# Side-chain changes in a minibinder against 8-oxo-dGTP diphosphatase

The target, 8-oxo-dGTP diphosphatase: MIYRDIPENFNPKFEVVSCYLEHDGQILLLLRQDHKSEGNKWGMPAGKIDQGESELKAIVRETREETGQEIPFDQFEYLSKVYVRYPDYDFIYHMFKAQLTDRPQVVLSEGEHKDYQWIAPQAALELDLVKDNQECILLVYQNKLLC

The starting binder, 63 residues in three helices: SDDELLPYLSDEELAALGEAEEAFEQAFKNGPDIDSEEGRAMRKSYDNFLISTFRLAKRRAAQ

Modelled complex:
Amino acid sequence: MIYRDIPENFNPKFEVVSCYLEHDGQILLLLRQDHKSEGNKWGMPAGKIDQGESELKAIVRETREETGQEIPFDQFEYLSKVYVRYPDYDFIYHMFKAQLTDRPQVVLSEGEHKDYQWIAPQAALELDLVKDNQECILLVYQNKLLC
Amino acid sequence: SDDELLPYLSDEELAALGEAEEAFEQAFKNGPDIDSEEGRAMRKSYDNFLISTFRLAKRRAAQ
């Protein structure tokens, strides 16, 4: 369950950053390896914030690690955060956007992802997405409130 | 990469980057709860400082 406002008794176990890497009206989605949590599902470049790391530093590192892309600090736009509550744990999910000028050559981390695609956000809604990513795409691209 | 822009910062600006990073790390260890209004403002302030600093360096590199 995603919340825009902090729920009662919210106790985040960790924080995650994610980015909508945009080029020519499409976003980059990555296909998770079979053995990973939510394996064989599509999602944006994303990962946990390390101890002592800011959101911006984290998303720069995660996009480099997962896609091979060195995106400058000033190309990221912080969009919003949501509070995520699952049965076993809570976490905070931060969303960025980065508008790319050229279509990059994506270099995957083979241990983490097995494929990628560029896809229009509307078409991405039909994919087998990691949990709550459909709602997040709708929040970002259709300006819908969730709660 | 942002590392390629470091030569376009003055010695004073480079020192300010180092000081800001050290201050952020120290506050992360001993400062306000990251979920507090103060903690969130501190993280946002640091990120805005990074963006501003490297945007300036990028502008100088283009000259």

The site centres on a target helix carrying Glu55, Leu56 and Lys57, with Gly52 and Ser54 in the loop leading into it. The target's Phe73 forms a hydrophobic patch with Leu56, while its Asp74, Glu15 and Lys81 add charge around the edges. The binder makes most of its contacts through helix 3.

Nothing here is measured at the bench: the structures are predicted, and each effect is judged by how the model rates the interface. Each variant is compared with the baseline, the best design up to that point.

## Aspartate 2 to phenylalanine, phenylalanine 28 to leucine

In binder helix 1, Asp2 lies against the target's Pro72 and Phe73 and hydrogen bonds to the Phe73 backbone. Phe28, in helix 2, rests on the target's Gln51 and Gly52. With both mutations, predicted binding is improved, and this variant becomes the baseline.

Phe2 now nestles among the target's Leu56, Lys57, Val60 and Phe73, while Leu28 keeps only the Gly52 contact. Elsewhere, binder Arg55 comes against target Phe73 and Asp74, and a few other packing contacts lapse. Covering a hydrophobic patch with a ring probably outweighs the lost hydrogen bond, though Leu28 may also contribute.

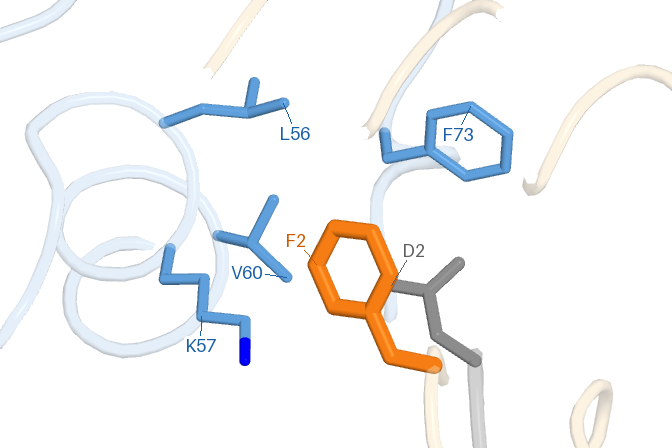
Aspartate 2 (gray) to phenylalanine (orange), with target Leu56, Lys57, Val60 and Phe73 in blue and the old binder laid onto the new pose. Dashes in these pictures mark polar contacts in a single prediction; the text goes by what most predictions agree on, which may be fewer bonds.

## Arginine 43 to lysine, arginine 55 to proline

Both arginines belong to binder helix 3. Arg43 forms salt bridges with the target's Glu15 and Glu55, and Arg55 leans on its Phe73 and Asp74. The variant ranks far lower, and the model cannot place it reliably. Proline lacks the backbone NH that a helix uses for hydrogen bonding, and lysine may span two carboxylates less well than arginine does.

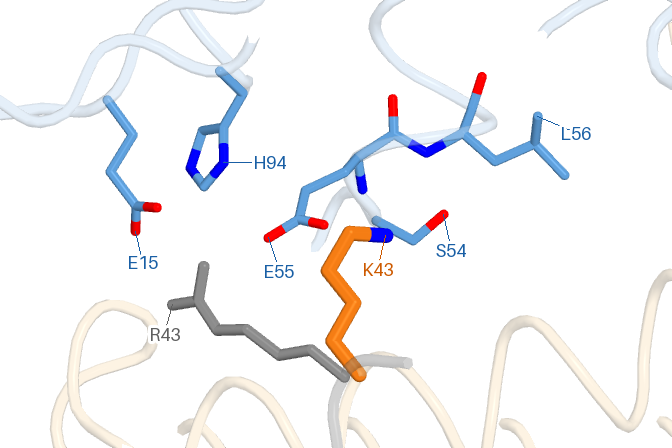
Arginine 43 to lysine, overlaid on the baseline pose near target Glu15, Glu55 and His94.

## Phenylalanine 24 to lysine, isoleucine 51 to leucine

Phe24, in binder helix 2, covers the target's Ser54, and Ile51, in helix 3, fits against its Leu56 and Phe73. The result is a large predicted loss, with no dependable pose to inspect. Lysine may bring charge to a spot that prefers a nonpolar cover, and leucine, though the same size as isoleucine, branches differently and may fit less well.

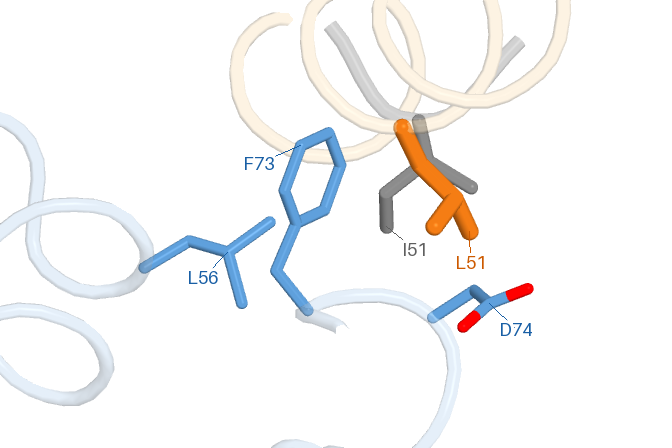
Isoleucine 51 to leucine, with target Leu56, Phe73 and Asp74.

## Phenylalanine 2 to arginine, tyrosine 46 to glutamine

The binder's Phe2 occupies the hydrophobic patch, and Tyr46, in helix 3, lies over the target's Ser54. Predicted binding is sharply reduced, and the docking becomes uncertain. Both mutations exchange a rigid ring for a flexible polar chain, which plausibly costs packing surface.

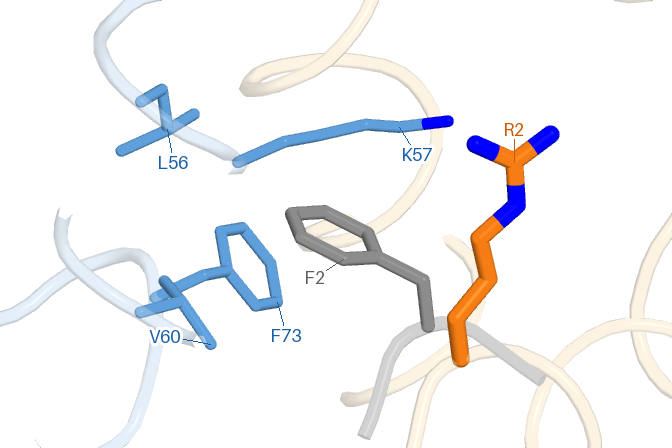
Phenylalanine 2 to arginine, overlaid on the baseline pose among target Leu56, Lys57, Val60 and Phe73.

## Isoleucine 34 to phenylalanine, phenylalanine 54 to tryptophan

Ile34, in the binder loop before helix 3, touches the target's Glu15 and Ile92. Phe54, within that helix, meets the target's Phe73. This pair ranks far below the baseline and yields no trustworthy pose. Both side chains stay hydrophobic but grow, so crowding at either site is a reasonable guess.

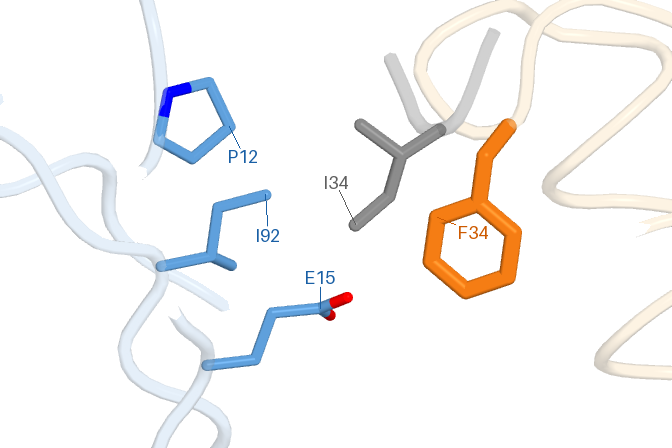
Isoleucine 34 to phenylalanine, overlaid on the baseline pose beside target Pro12, Glu15 and Ile92.

## Isoleucine 51 to tyrosine, arginine 55 to tyrosine

These binder residues sit a helical turn apart and share the target's Phe73, with Ile51 also reaching its Leu56 and Arg55 its Asp74. The two tyrosines bring a large predicted loss, leaving the new contacts undefined. There may be too little room for two more rings around Phe73, and a positive charge near Asp74 disappears as well.

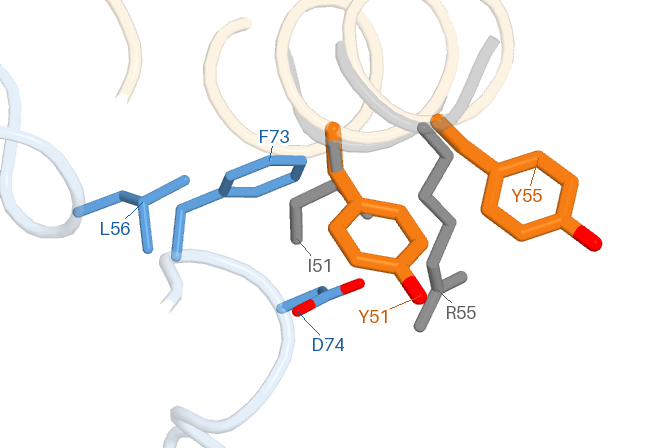
Isoleucine 51 and arginine 55 to tyrosine, overlaid on the baseline pose with target Leu56, Phe73 and Asp74.

## Arginine 43 to lysine, lysine 58 to asparagine

On binder helix 3, Arg43 pairs with the target's Glu15 and Glu55, and Lys58 with its Asp74. Predicted binding is greatly reduced, with no settled placement. Neutral asparagine cannot keep a salt bridge. Lys43 has now appeared in two poor variants, which suggests that arginine matters there, but each time another mutation could be responsible.

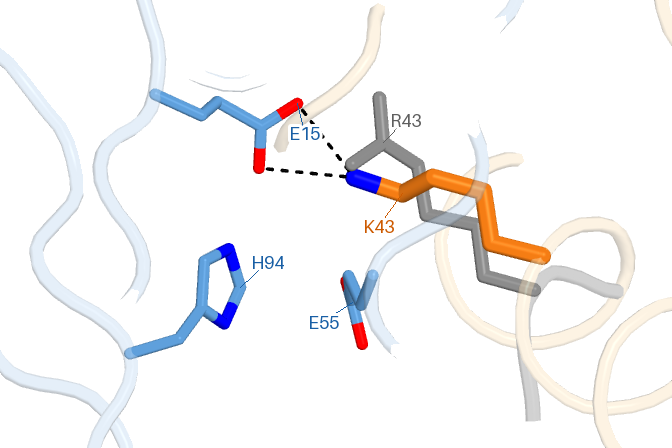
Arginine 43 to lysine, with target Glu15, Glu55 and His94.

## Aspartate 47 to glutamate, isoleucine 51 to arginine

Asp47, midway along binder helix 3, hydrogen bonds to the target's Ser54 and Leu56 backbone, despite the like charge of target Glu55 nearby. Binder Ile51 sits on the Leu56 and Phe73 patch. The variant ranks much lower, and its pose is unreliable. Aspartate seems to cap the start of the target helix, a geometry that an extra methylene could spoil, while arginine would put charge on a hydrophobic surface.

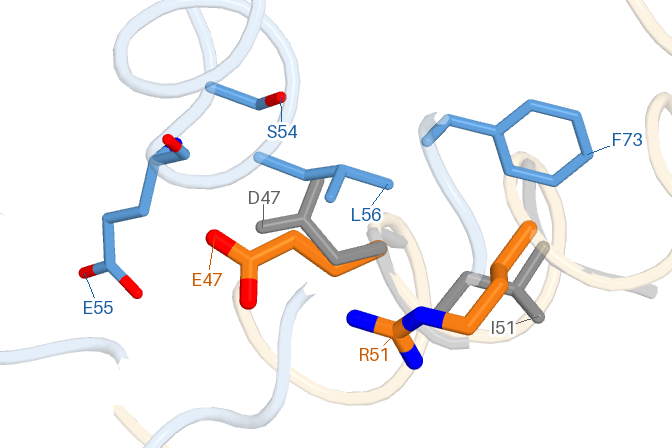
Aspartate 47 to glutamate and isoleucine 51 to arginine, overlaid on the baseline pose with target Ser54, Glu55, Leu56 and Phe73.

## Leucine 5 to arginine, lysine 58 to histidine

Leu5, in binder helix 1, only grazes the target's Phe73, whereas Lys58 makes a salt bridge to its Asp74. A large predicted loss follows, without a clear docking. Histidine is shorter than lysine and mostly neutral, so the bridge probably goes. Leu5's faint contact explains little, though the residue might help hold the binder's helices together.

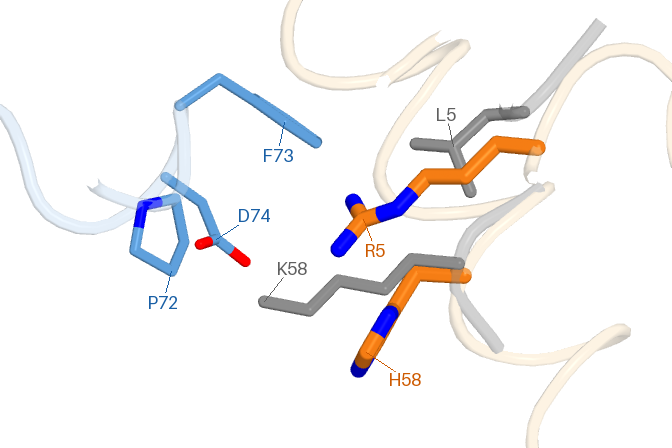
Leucine 5 to arginine and lysine 58 to histidine, overlaid on the baseline pose near target Pro72, Phe73 and Asp74.

## Glycine 31 to serine, aspartate 47 to glutamate

The binder's loop residue Gly31 has no consistent contact with the target, while Asp47 hydrogen bonds to target Ser54 and Leu56. Predicted binding falls steeply, and no convincing complex emerges. Suspicion again rests on the longer acid, although serine could disturb a turn that needs glycine's backbone freedom.

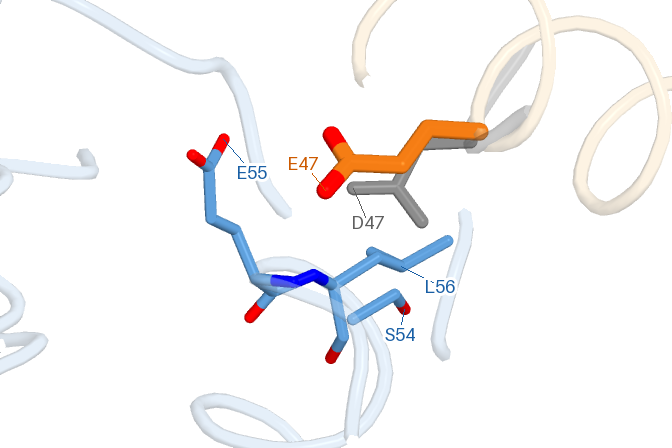
Aspartate 47 to glutamate, overlaid on the baseline pose at target Ser54, Glu55 and Leu56.

## Phenylalanine 2 to isoleucine, aspartate 35 to alanine

Binder Phe2 contacts the target's Leu56, Lys57, Val60 and Phe73, and Asp35, in the binder loop, touches target Ile6. The variant ranks far lower and cannot be positioned with confidence. Isoleucine is hydrophobic but may lack the ring's reach across the patch. Alternatively, the loop may depend on an acid at position 35.

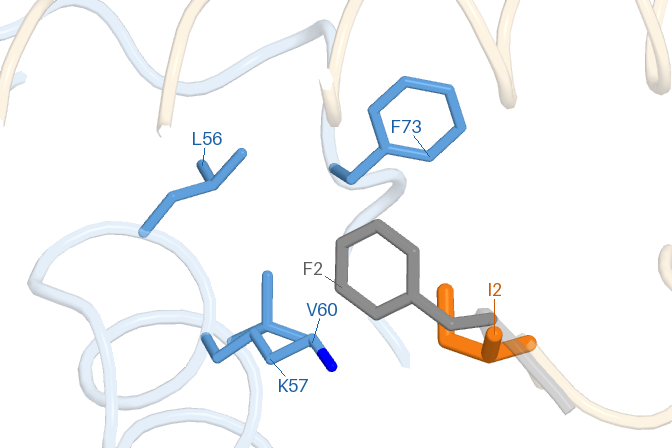
Phenylalanine 2 to isoleucine, overlaid on the baseline pose among target Leu56, Lys57, Val60 and Phe73.

## Leucine 50 to lysine, phenylalanine 54 to tyrosine

From binder helix 3, Leu50 lies along the target's Lys57 and Phe54 against its Phe73. The predicted loss is large, and the binding mode is unresolved. Lys50 would set one positive charge beside another, and the tyrosine hydroxyl may land where it has no partner.

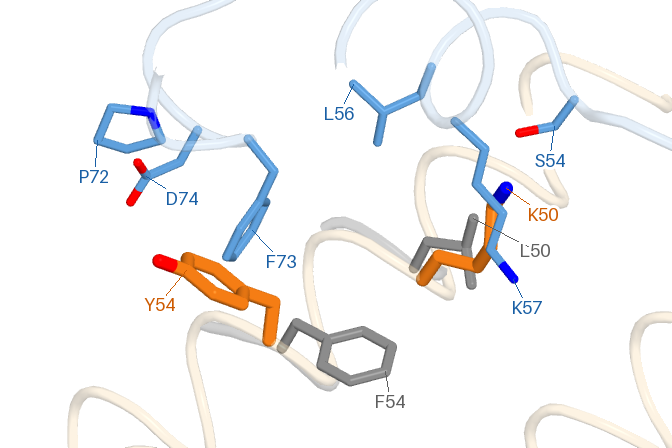
Leucine 50 to lysine and phenylalanine 54 to tyrosine, overlaid on the baseline pose near target Leu56, Lys57 and Phe73.

## Aspartate 35 to glutamate, lysine 58 to arginine

The binder's Asp35 touches target Ile6, and at the other end of the interface its Lys58 pairs with target Asp74. This variant ranks higher, and both mutations are carried into the baseline.

Glu35 keeps the Ile6 contact, gains a salt bridge to the target's Lys81, and both packs against and hydrogen bonds to its Tyr83. Arg58 retains the Asp74 bridge and adds contact with target Phe73. Each mutation preserves charge while extending reach, which probably explains the gain, though their shares cannot be separated.

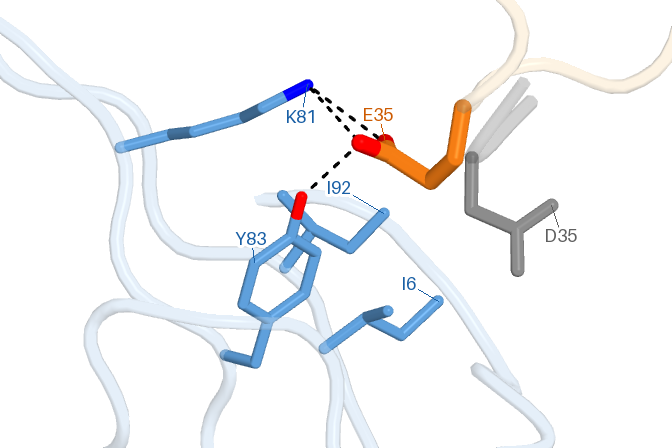
Aspartate 35 to glutamate, with target Ile6, Lys81, Tyr83 and Ile92.

## Serine 1 to glutamate, aspartate 47 to glutamate

Ser1, at the binder's N terminus, brushes the target's Arg64 and Glu70, and Asp47 still holds target Ser54 and the Leu56 backbone. Against the new baseline, predicted binding is heavily reduced and the pose is in doubt. Glu47 has now fared badly with three different partners, making it the likeliest cause, although it is never tested alone.

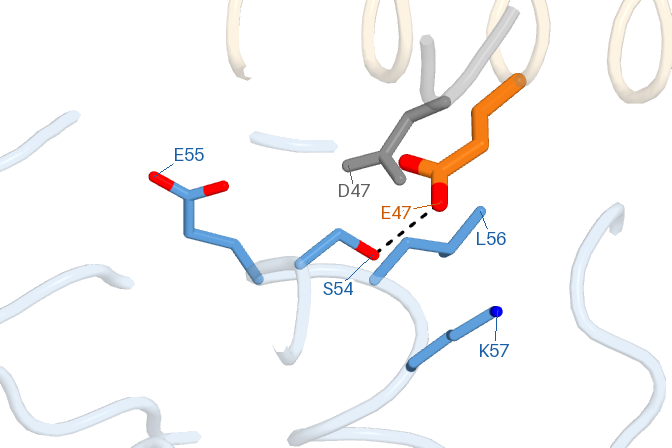
Aspartate 47 to glutamate, with target Ser54, Glu55, Leu56 and Lys57.

## Leucine 50 to isoleucine, arginine 55 to lysine

Binder Leu50 rests on target Lys57. Arg55 lies against the target's Phe73 and Asp74 and, in this baseline, forms a salt bridge with the latter. Conservative as the mutations are, the variant ranks far lower, with no reliable pose. Beta-branched isoleucine may suit this helical position less well, and lysine lacks the flat guanidinium group that could serve both a ring and a carboxylate.

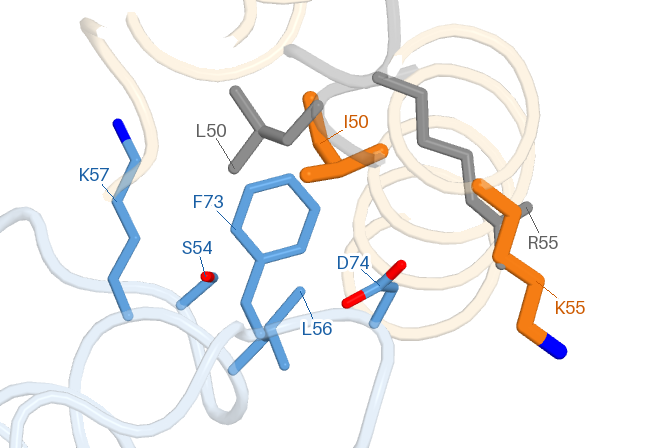
Leucine 50 to isoleucine and arginine 55 to lysine, near target Lys57, Phe73 and Asp74.

## Glutamate 25 to leucine, aspartate 47 to valine

Glu25, in binder helix 2, makes only glancing contact with target Gly52, while Asp47 supplies the hydrogen bonds to target Ser54 and Leu56. The outcome is a large predicted loss. The binder is modelled in a different pose, with Val47 against the target's Glu135 and Leu138 and Leu25 making no lasting contact. Valine's side chain cannot hydrogen bond, so the shift may reflect the loss of an anchor at the original site.

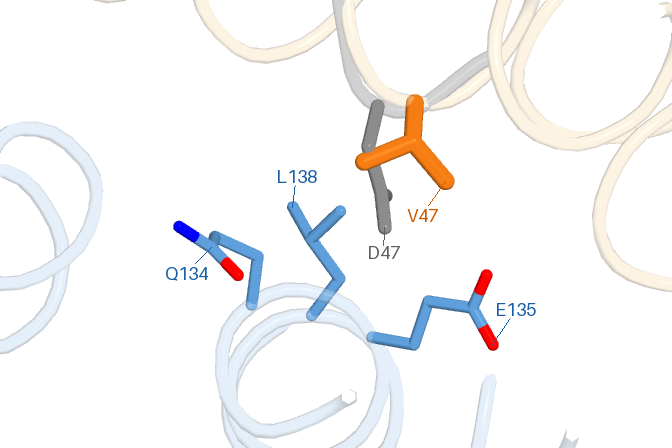
Aspartate 47 to valine, with target Gln134, Glu135 and Leu138 and the old binder laid onto the new pose.

## The final design and what the target wants

The best design combines aspartate 2 to phenylalanine, phenylalanine 28 to leucine, aspartate 35 to glutamate and lysine 58 to arginine. It ranks far higher than the start, and its interface is predicted with confidence.

Its sequence: SFDELLPYLSDEELAALGEAEEAFEQALKNGPDIESEEGRAMRKSYDNFLISTFRLARRRAAQ

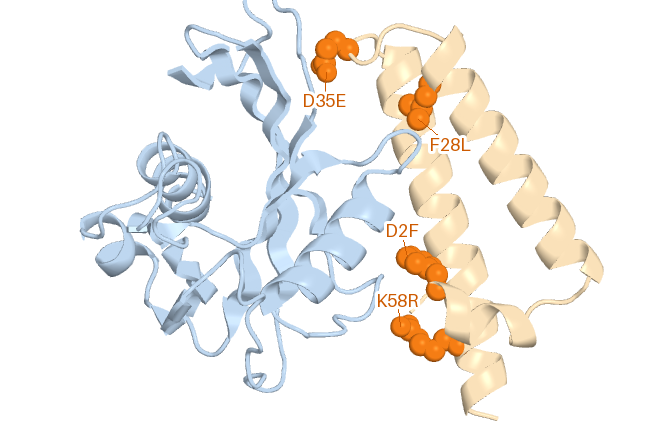
The final complex, with the target in pale blue, the binder in pale orange and the side chains that differ from the start as orange spheres.

Because the mutations come in pairs, preferences at single positions are inferences. The predictions favor a closely fitted hydrophobic cover over the target's Leu56, Lys57, Val60 and Phe73, made by the binder's Phe2, Leu50, Ile51 and Phe54. Beside it, they favor a short acid, binder Asp47, at the start of the target helix, with the rings of binder Phe24 and Tyr46 over target Ser54. Leucine suffices at binder position 28.

Around the rim, the predictions favor long side chains of complementary charge: binder Glu35 for target Lys81 and Tyr83, Arg43 for target Glu15 and Glu55, and Arg55 and Arg58 for target Asp74 and the neighboring Phe73.

They argue against putting charge or extra bulk into the hydrophobic cover, placing proline in helix 3, giving up the rim's salt bridges, or replacing Asp47. Even swaps between similar residues deserve caution, since the modelled interface appears to depend on side-chain length and shape as well as chemical class.